# A nanobody on the protein component of ribonuclease P

The surface covered by this nanobody was largely helical, with hydrophobic side chains set among polar ones and loops at its border. It belonged to the ribonuclease P protein component from Flavobacteriales. All structures and binding effects described here were predicted by computation, and none was measured.

Target sequence: MTQKKFTYPTSDKLKSKKRIGQLFAEGKAVKSFPLRLIYIPINEEENVHRNFGVSVSKRNFRKAVHRNRVKRLMRECYRLNQHLLETPTNKGYALMMIYQNNELPEFNALMKATQKLLQKFQIAVSENPIPS

Starting nanobody: QVQLVESGGGLVQPGGSLRLSCAASGITFDFYTVGWYRQAPGKQRELVARSISDVITRYADSVKGRFTISRDNDKSTVYLQMNSLKPEDTAVYYCNIKVPDRRRLRLIDSWGQGTQVTVSS

Folding the sequences together gives this model.
Amino acid sequence: MTQKKFTYPTSDKLKSKKRIGQLFAEGKAVKSFPLRLIYIPINEEENVHRNFGVSVSKRNFRKAVHRNRVKRLMRECYRLNQHLLETPTNKGYALMMIYQNNELPEFNALMKATQKLLQKFQIAVSENPIPS
Amino acid sequence: QVQLVESGGGLVQPGGSLRLSCAASGITFDFYTVGWYRQAPGKQRELVARSISDVITRYADSVKGRFTISRDNDKSTVYLQMNSLKPEDTAVYYCNIKVPDRRRLRLIDSWGQGTQVTVSS
């Protein structure tokens, strides 16, 4: 029996090693300092709308407690802002959000960076973006 | 903390137009979902129009082609242009902003007091 994690529905969690490998090899990117989001489309035959994962490198944070704190903040910011994403239901994406700084983020700054990052992603994947 | 003030409601004949405004204080709109809802007597509050992060707009089917949501992020103001008004559009119109609540890890709706729109022959 598979145990579901409280912070993510099982269908949303980025688990596939193959998919993660494709993400880093072939993914497109958008950026909002200190964040980078890499993404690839999910096969239309799969019943998964979004897979989301976070990454914080050991090069930036040697201590696991610091990496885990940053990862938790990143997941929190994503959950609070995922409503900014309105892709068609028949088109999904695998997403990896990457923290690209060696300092612990301040929460409000990370929230703003996440909001801008997701806005850029939404523009990049929209068929008919709203003209400025 | 966030305060929303609607204006622009009134009495109008069928086929007429009104422009609703909602001014916000204590927040900037740039990356928030803002919108208009309405509630007729005895009915549930329903979505009219929504602007998501200044990128996406959504409309109820009953108002598509007649109503237009817009925003001025510099003035923290959202607008609803209502054209070709019908008696069915009679309702109290509410401005809404969805504000992330970190403590509850969810979105909290902030509402204005509402402005009455009456479409009557």

Residues are numbered sequentially along each chain, not by an antibody scheme. At the outset, the binder's CDR1 lay against target Gln115, Lys116 and Gln119, its CDR2 spanned Leu84, Glu86 and Gln119 to Ile123, and its CDR3 covered Glu76, Leu80, His83, Phe107 and Met111. Each mutant was made from, and compared with, the best design so far, called the parent.

## The CDR loops across the helical face

For F31Y with L105R, predicted binding moved upward. In CDR1, Tyr31 rested on target Gln115, Lys116 and Gln119, as phenylalanine had. In CDR3, Leu105 had lain against target Glu76 and Leu80, whereas Arg105 formed a salt bridge with Glu76 and a backbone hydrogen bond to Arg79. The charge pairing may have outweighed both the like charge of Arg79 and the loss of binder Pro100's contact with Leu80. This mutant became the parent.

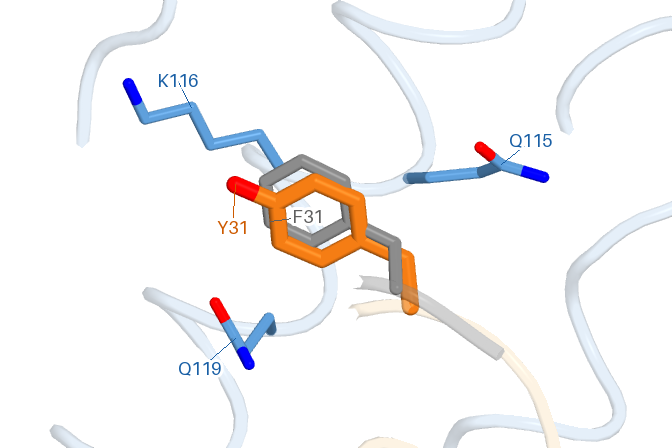
F31Y beside Gln115, Lys116 and Gln119, with the old side chain gray, the new one orange and target residues blue. The close-ups each come from a single predicted structure, whose polar contacts are dashed; the discussion ignores those that don't recur across predictions.

Introducing I56R and P100Y sharply lowered the predicted affinity. In the parent, Ile56 of CDR2 touched target Glu86 and Gln122, and Pro100 of CDR3 touched Met111. The mutant could not be placed reliably. A large ring might have crowded the site of the compact proline, but either change could have been responsible, and both were dropped.

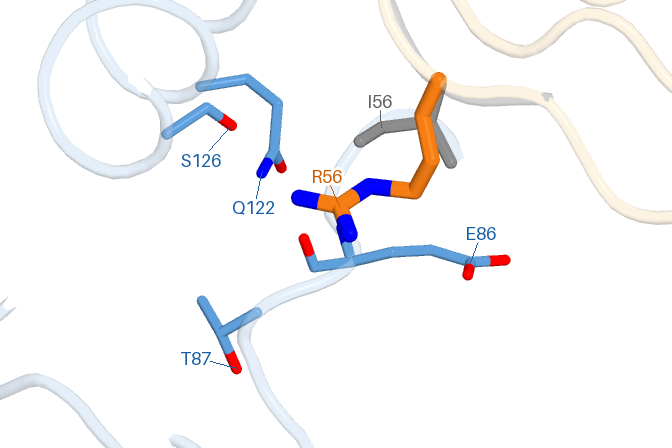
I56R laid onto the parent's pose, near target Glu86, Thr87, Gln122 and Ser126.

The Y31H/R102Y mutant seemed, in the prediction, to bind far less strongly than the parent. It replaced the tyrosine lying across target Gln115, Lys116 and Gln119 with a smaller, more polar ring, and the flexible CDR3 arginine on target Phe107 with a rigid aromatic. No dependable pose emerged to show which mattered, and the parent was kept.

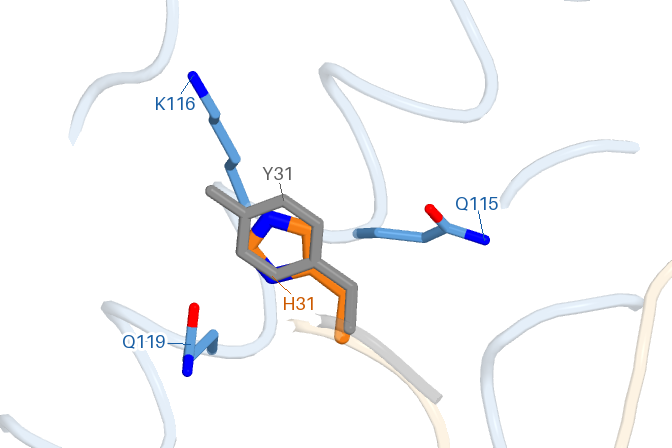
Y31H with target Gln115, Lys116 and Gln119.

## Around the target's His83

Relative to the parent, L107Y made the predicted interaction stronger. Binder Leu107, in CDR3, had touched only target His83, while tyrosine also reached Leu80 and Gln82. Binder Thr33 gained packing and a hydrogen bond with His83, and Ser53 gained a hydrogen bond to Gln119. The broader ring probably covered this patch more fully and helped seat the other loops. This single change was carried forward.

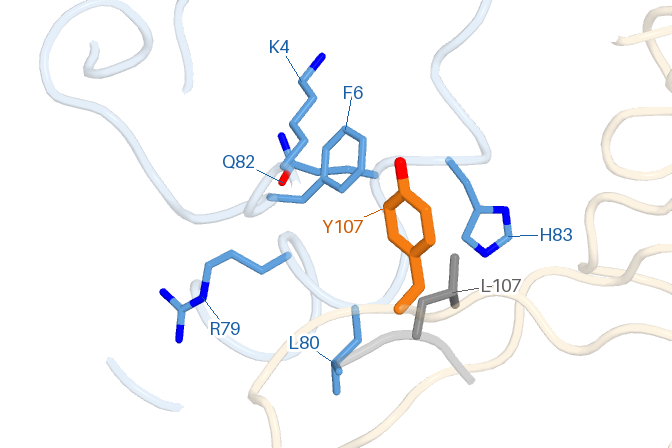
L107Y among target Lys4, Phe6, Arg79, Leu80, Gln82 and His83.

With Y32T and P100Y, predicted binding fell steeply. The parent's Tyr32, in CDR1, only grazed target His83, Leu84 and Gln115, while Pro100 now sat against both Leu80 and Met111. The mutant had no trustworthy pose and was set aside. Tyr100 had appeared with different partners in similarly poor mutants, which cast suspicion on it without isolating it.

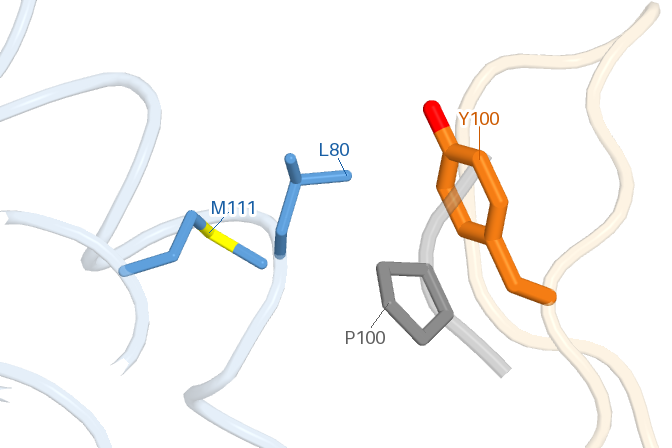
P100Y beside target Leu80 and Met111.

Introducing Y32I and V99S greatly raised the predicted affinity. Ile32 kept only a faint contact with target His83, and Ser99 in CDR3 brushed Leu80 and His83, where valine had made no steady contact. The clearer gains lay elsewhere: binder Arg105 settled against Glu76, Arg106 against Arg79, and Tyr107 formed a backbone-to-backbone hydrogen bond with Arg79. Binder Tyr31, Thr33 and Ser53 gave up some contacts. The pair probably acted indirectly, by letting CDR3 sit differently, and both changes entered the parent.

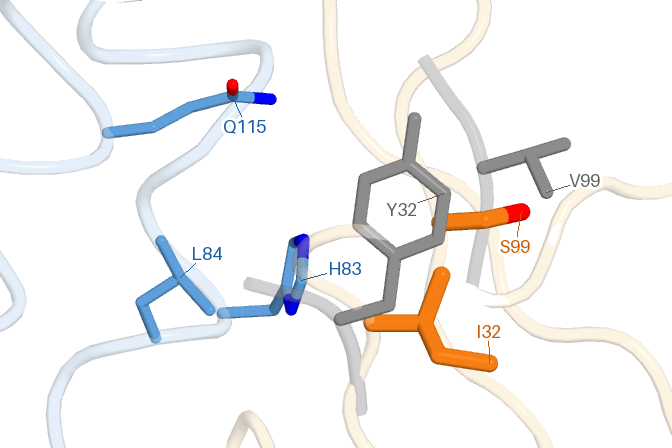
Y32I and V99S near target His83, Leu84 and Gln115.

## The CDR2 edge and the target's Leu80–Met111 patch

The I52V/S53R mutant appeared to bind much more weakly than the parent in the model. Within CDR2, Ile52 had packed against target Leu84 and Glu86, and Ser53 had hydrogen-bonded to Gln119. Valine offered less surface, and arginine may have been too long for the serine's place, but no reliable pose was available to test either idea. Neither change was retained.

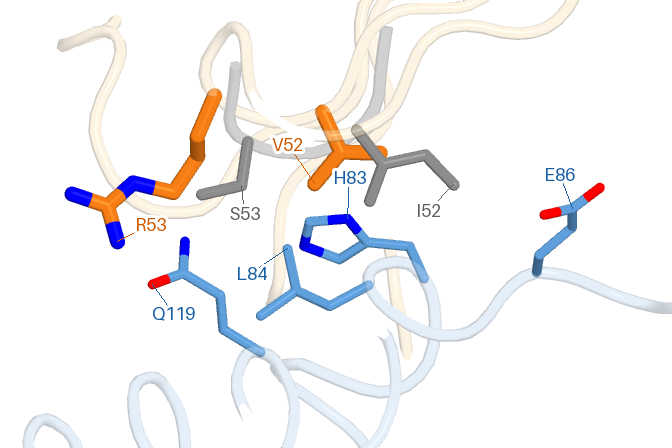
I52V and S53R laid onto the parent's pose, with target His83, Leu84, Glu86 and Gln119.

Compared with the parent, Y31E with P100Q made the computed interaction far weaker. Glu31 still touched target Gln115, hydrogen-bonded to Gln119 and added a backbone hydrogen bond to His83. Gln100 lay on Leu80 and Met111, as proline had. The pose shifted, however, and despite some new packing, binder Thr33 lost its hydrogen bond to His83, while Arg102 lost both its salt bridge to Glu76 and its contact with Phe107. The new bonds presumably could not repay the removal of a ring and the placement of an amide on a hydrophobic patch. The parent stood.

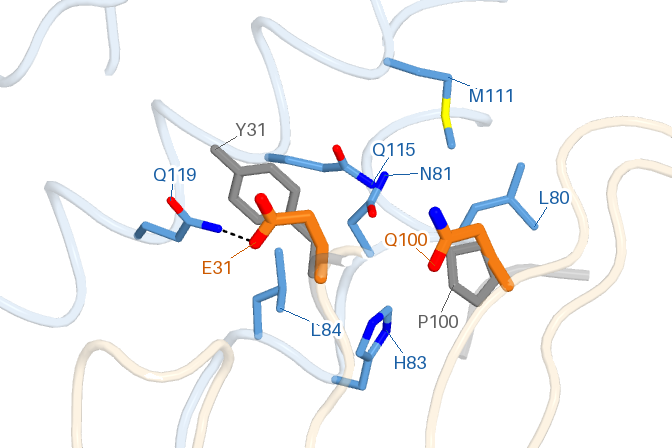
Y31E and P100Q with target Leu80, His83, Leu84, Met111, Gln115 and Gln119.

For P100V with R102T, the predicted direction of binding was upward. Val100 kept proline's contacts with target Leu80 and Met111. Thr102 gave up arginine's salt bridge to Glu76 but lay against Asn108 and Met111 as well as Phe107. The pose shifted: binder Arg105 moved onto Phe107, losing its packing with Glu76 and its backbone bond to Arg79, and Arg106 left Arg79. Binder Tyr31 regained Lys116, and Ser53 its backbone bond to Gln119. Short, branched side chains apparently suited this patch well enough to offset the lost charge pair, and the two changes were adopted together.

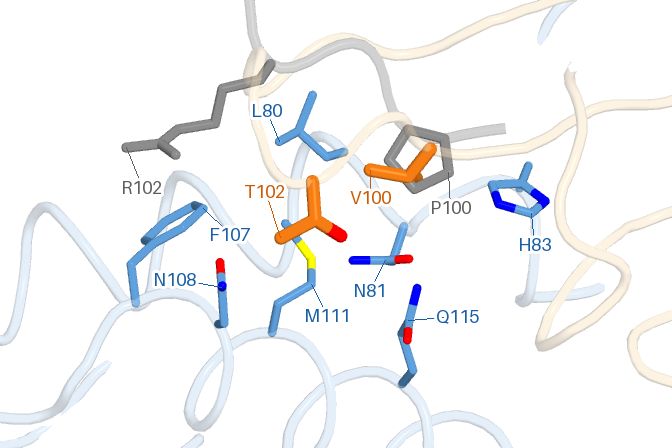
P100V and R102T with target Leu80, His83, Phe107, Asn108 and Met111.

Introducing R50Y and V100Q cut the predicted affinity heavily. Tyr50 in CDR2 reached target Pro88, where arginine had had no steady partner, and Gln100 stayed on Leu80 and Met111. As the pose shifted, binder Ile52 and Arg58 lost their packing and salt bridge, respectively, with Glu86, and Thr33 lost its hydrogen bond to His83. That bond had also vanished in the earlier Gln100 mutant, suggesting that glutamine unsettled the interface, although it was never tested alone. Both changes were discarded.

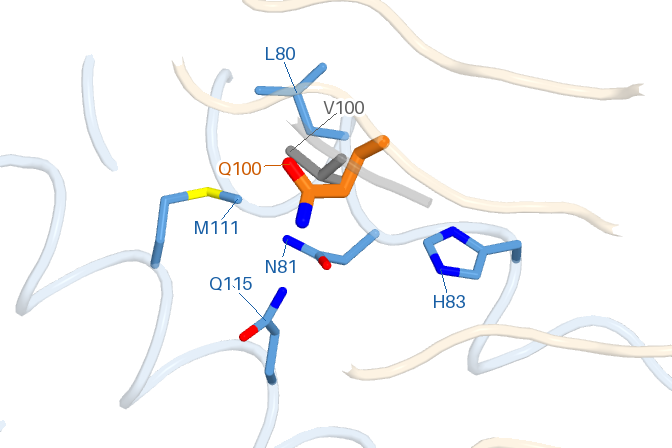
V100Q with target Leu80, Asn81, His83, Met111 and Gln115.

## The rim and the flanking side chains

The Y59F mutant seemed, by prediction, to bind about as strongly as the parent. Tyr59 in CDR2 had only skimmed target Pro131, and phenylalanine made no steady contact. Binder Thr57 picked up Ile130, and Arg58 hydrogen-bonded to the backbone of Asn128, without evident benefit. The hydroxyl appeared dispensable, but the parent remained in place.

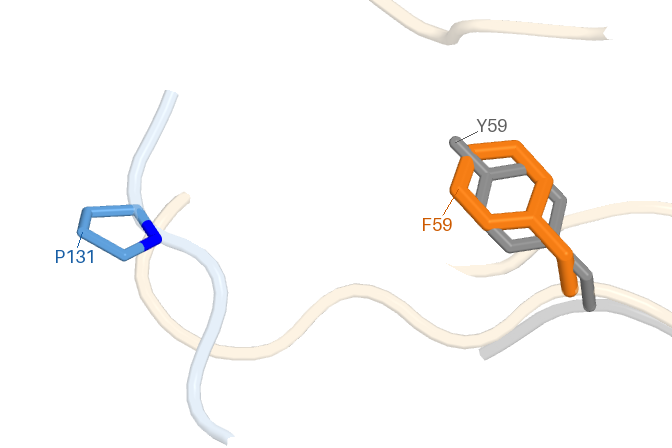
Y59F near target Pro131.

Relative to the parent, Y31F left the modelled interaction neither stronger nor weaker. Both rings lay against target Leu84, Gln115, Lys116 and Gln119, so the aromatic surface probably mattered more than the hydroxyl. This hinted that L105R had supplied the first mutant's gain, although the interface had since changed. Tyr31 was kept.

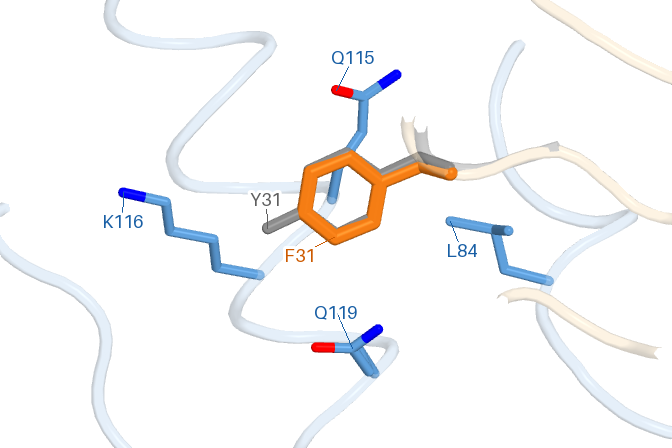
Y31F against target Leu84, Gln115, Lys116 and Gln119.

For S99L, predicted binding moved in neither direction. Leucine, like serine, made only glancing contact with target His83, and binder Ser53 lost a hydrogen bond to Gln119 at no apparent cost. Position 99 thus seemed to need neither a small nor a polar side chain, which tentatively pointed to Y32I in the earlier large gain. Ser99 stayed.

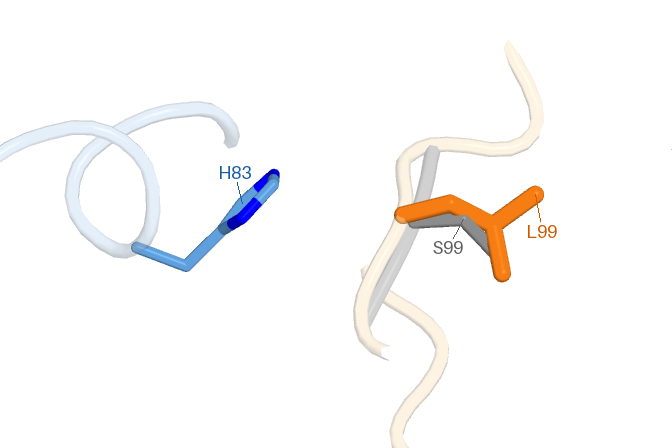
S99L beside target His83.

Introducing R105W lowered the predicted affinity. By this stage, Arg105's steady contact was with target Phe107. Tryptophan spread over Phe107, Asn108 and Met111, but binder Thr102 lost exactly those partners. The bulky ring appeared to displace a well-fitted neighbour instead of adding coverage, and it was not adopted.

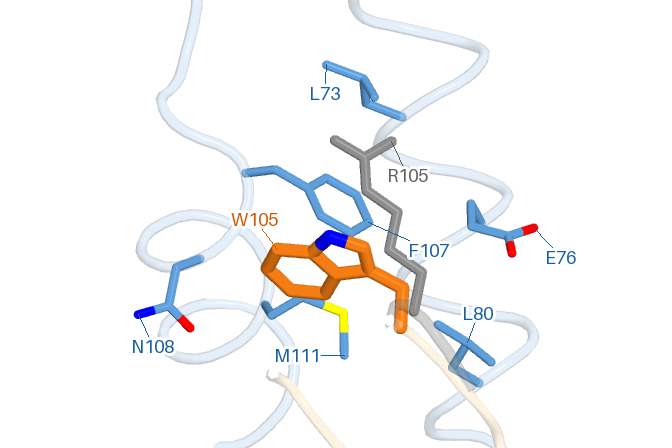
R105W among target Leu73, Glu76, Leu80, Phe107, Asn108 and Met111.

The D54E/Y59V mutant was predicted to bind about as well as the parent. Neither acid at CDR2 position 54 had a steady target contact, and Val59 lost only tyrosine's marginal touch on target Pro131. Both positions probably lay outside the working interface, and the parent was unchanged.

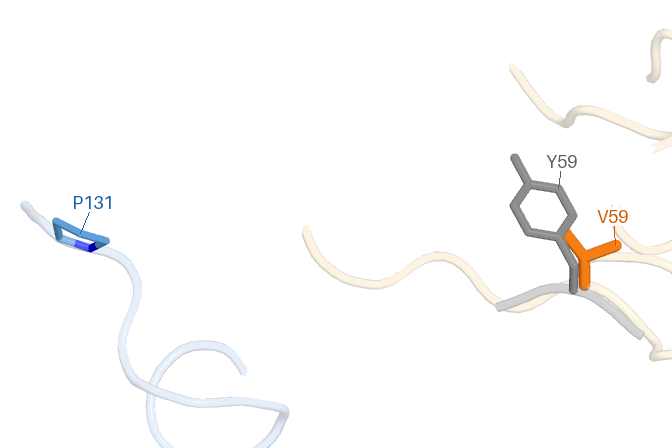
Y59V near target Pro131.

## What the target wanted from a binder

The best design was the P100V/R102T mutant, which also carried F31Y, Y32I, V99S, L105R and L107Y. It was predicted to bind far better than the starting nanobody, with a confidently modelled interface.

Final nanobody: QVQLVESGGGLVQPGGSLRLSCAASGITFDYITVGWYRQAPGKQRELVARSISDVITRYADSVKGRFTISRDNDKSTVYLQMNSLKPEDTAVYYCNIKSVDTRRRRYIDSWGQGTQVTVSS

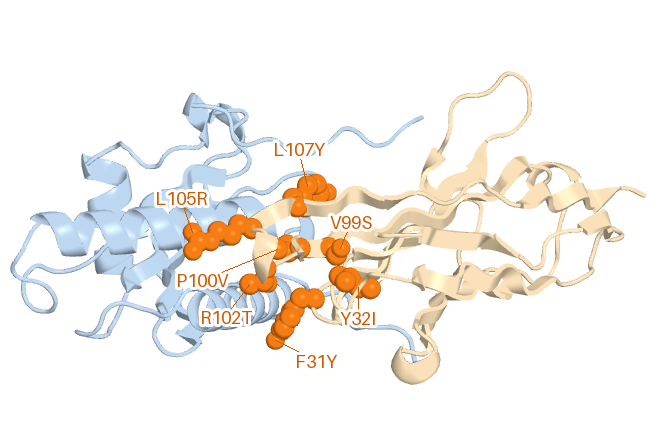
The final complex, with the target pale blue, the binder pale orange and side chains that differ from the start as orange spheres.

The predictions favored compact side chains on the target's hydrophobic patch: valine at binder position 100 against Leu80 and Met111, together with threonine at 102 against Phe107, Asn108 and Met111, and arginine alongside at 105. They favored tyrosine at 107 beside His83, tyrosine or phenylalanine at 31 across Leu84, Gln115, Lys116 and Gln119, and, more tentatively, isoleucine at 32.

Around this core, the best model retained binder Thr33's hydrogen bonds to target His83, Ile52's packing against Leu84 and Glu86, and Ser53's hydrogen bonds to Gln119. Salt bridges joined binder Asp30 to Lys112 and binder Arg58 to Glu86. Binder positions 54, 59 and 99 tolerated the substitutions tried.

The predictions argued against tryptophan at 105 and, on evidence from paired changes only, against tyrosine or glutamine at 100, histidine or glutamate at 31, tyrosine at 50 or 102, and arginine at 53 or 56. Above all, they favored side chains that fitted without dislodging their neighbours' contacts.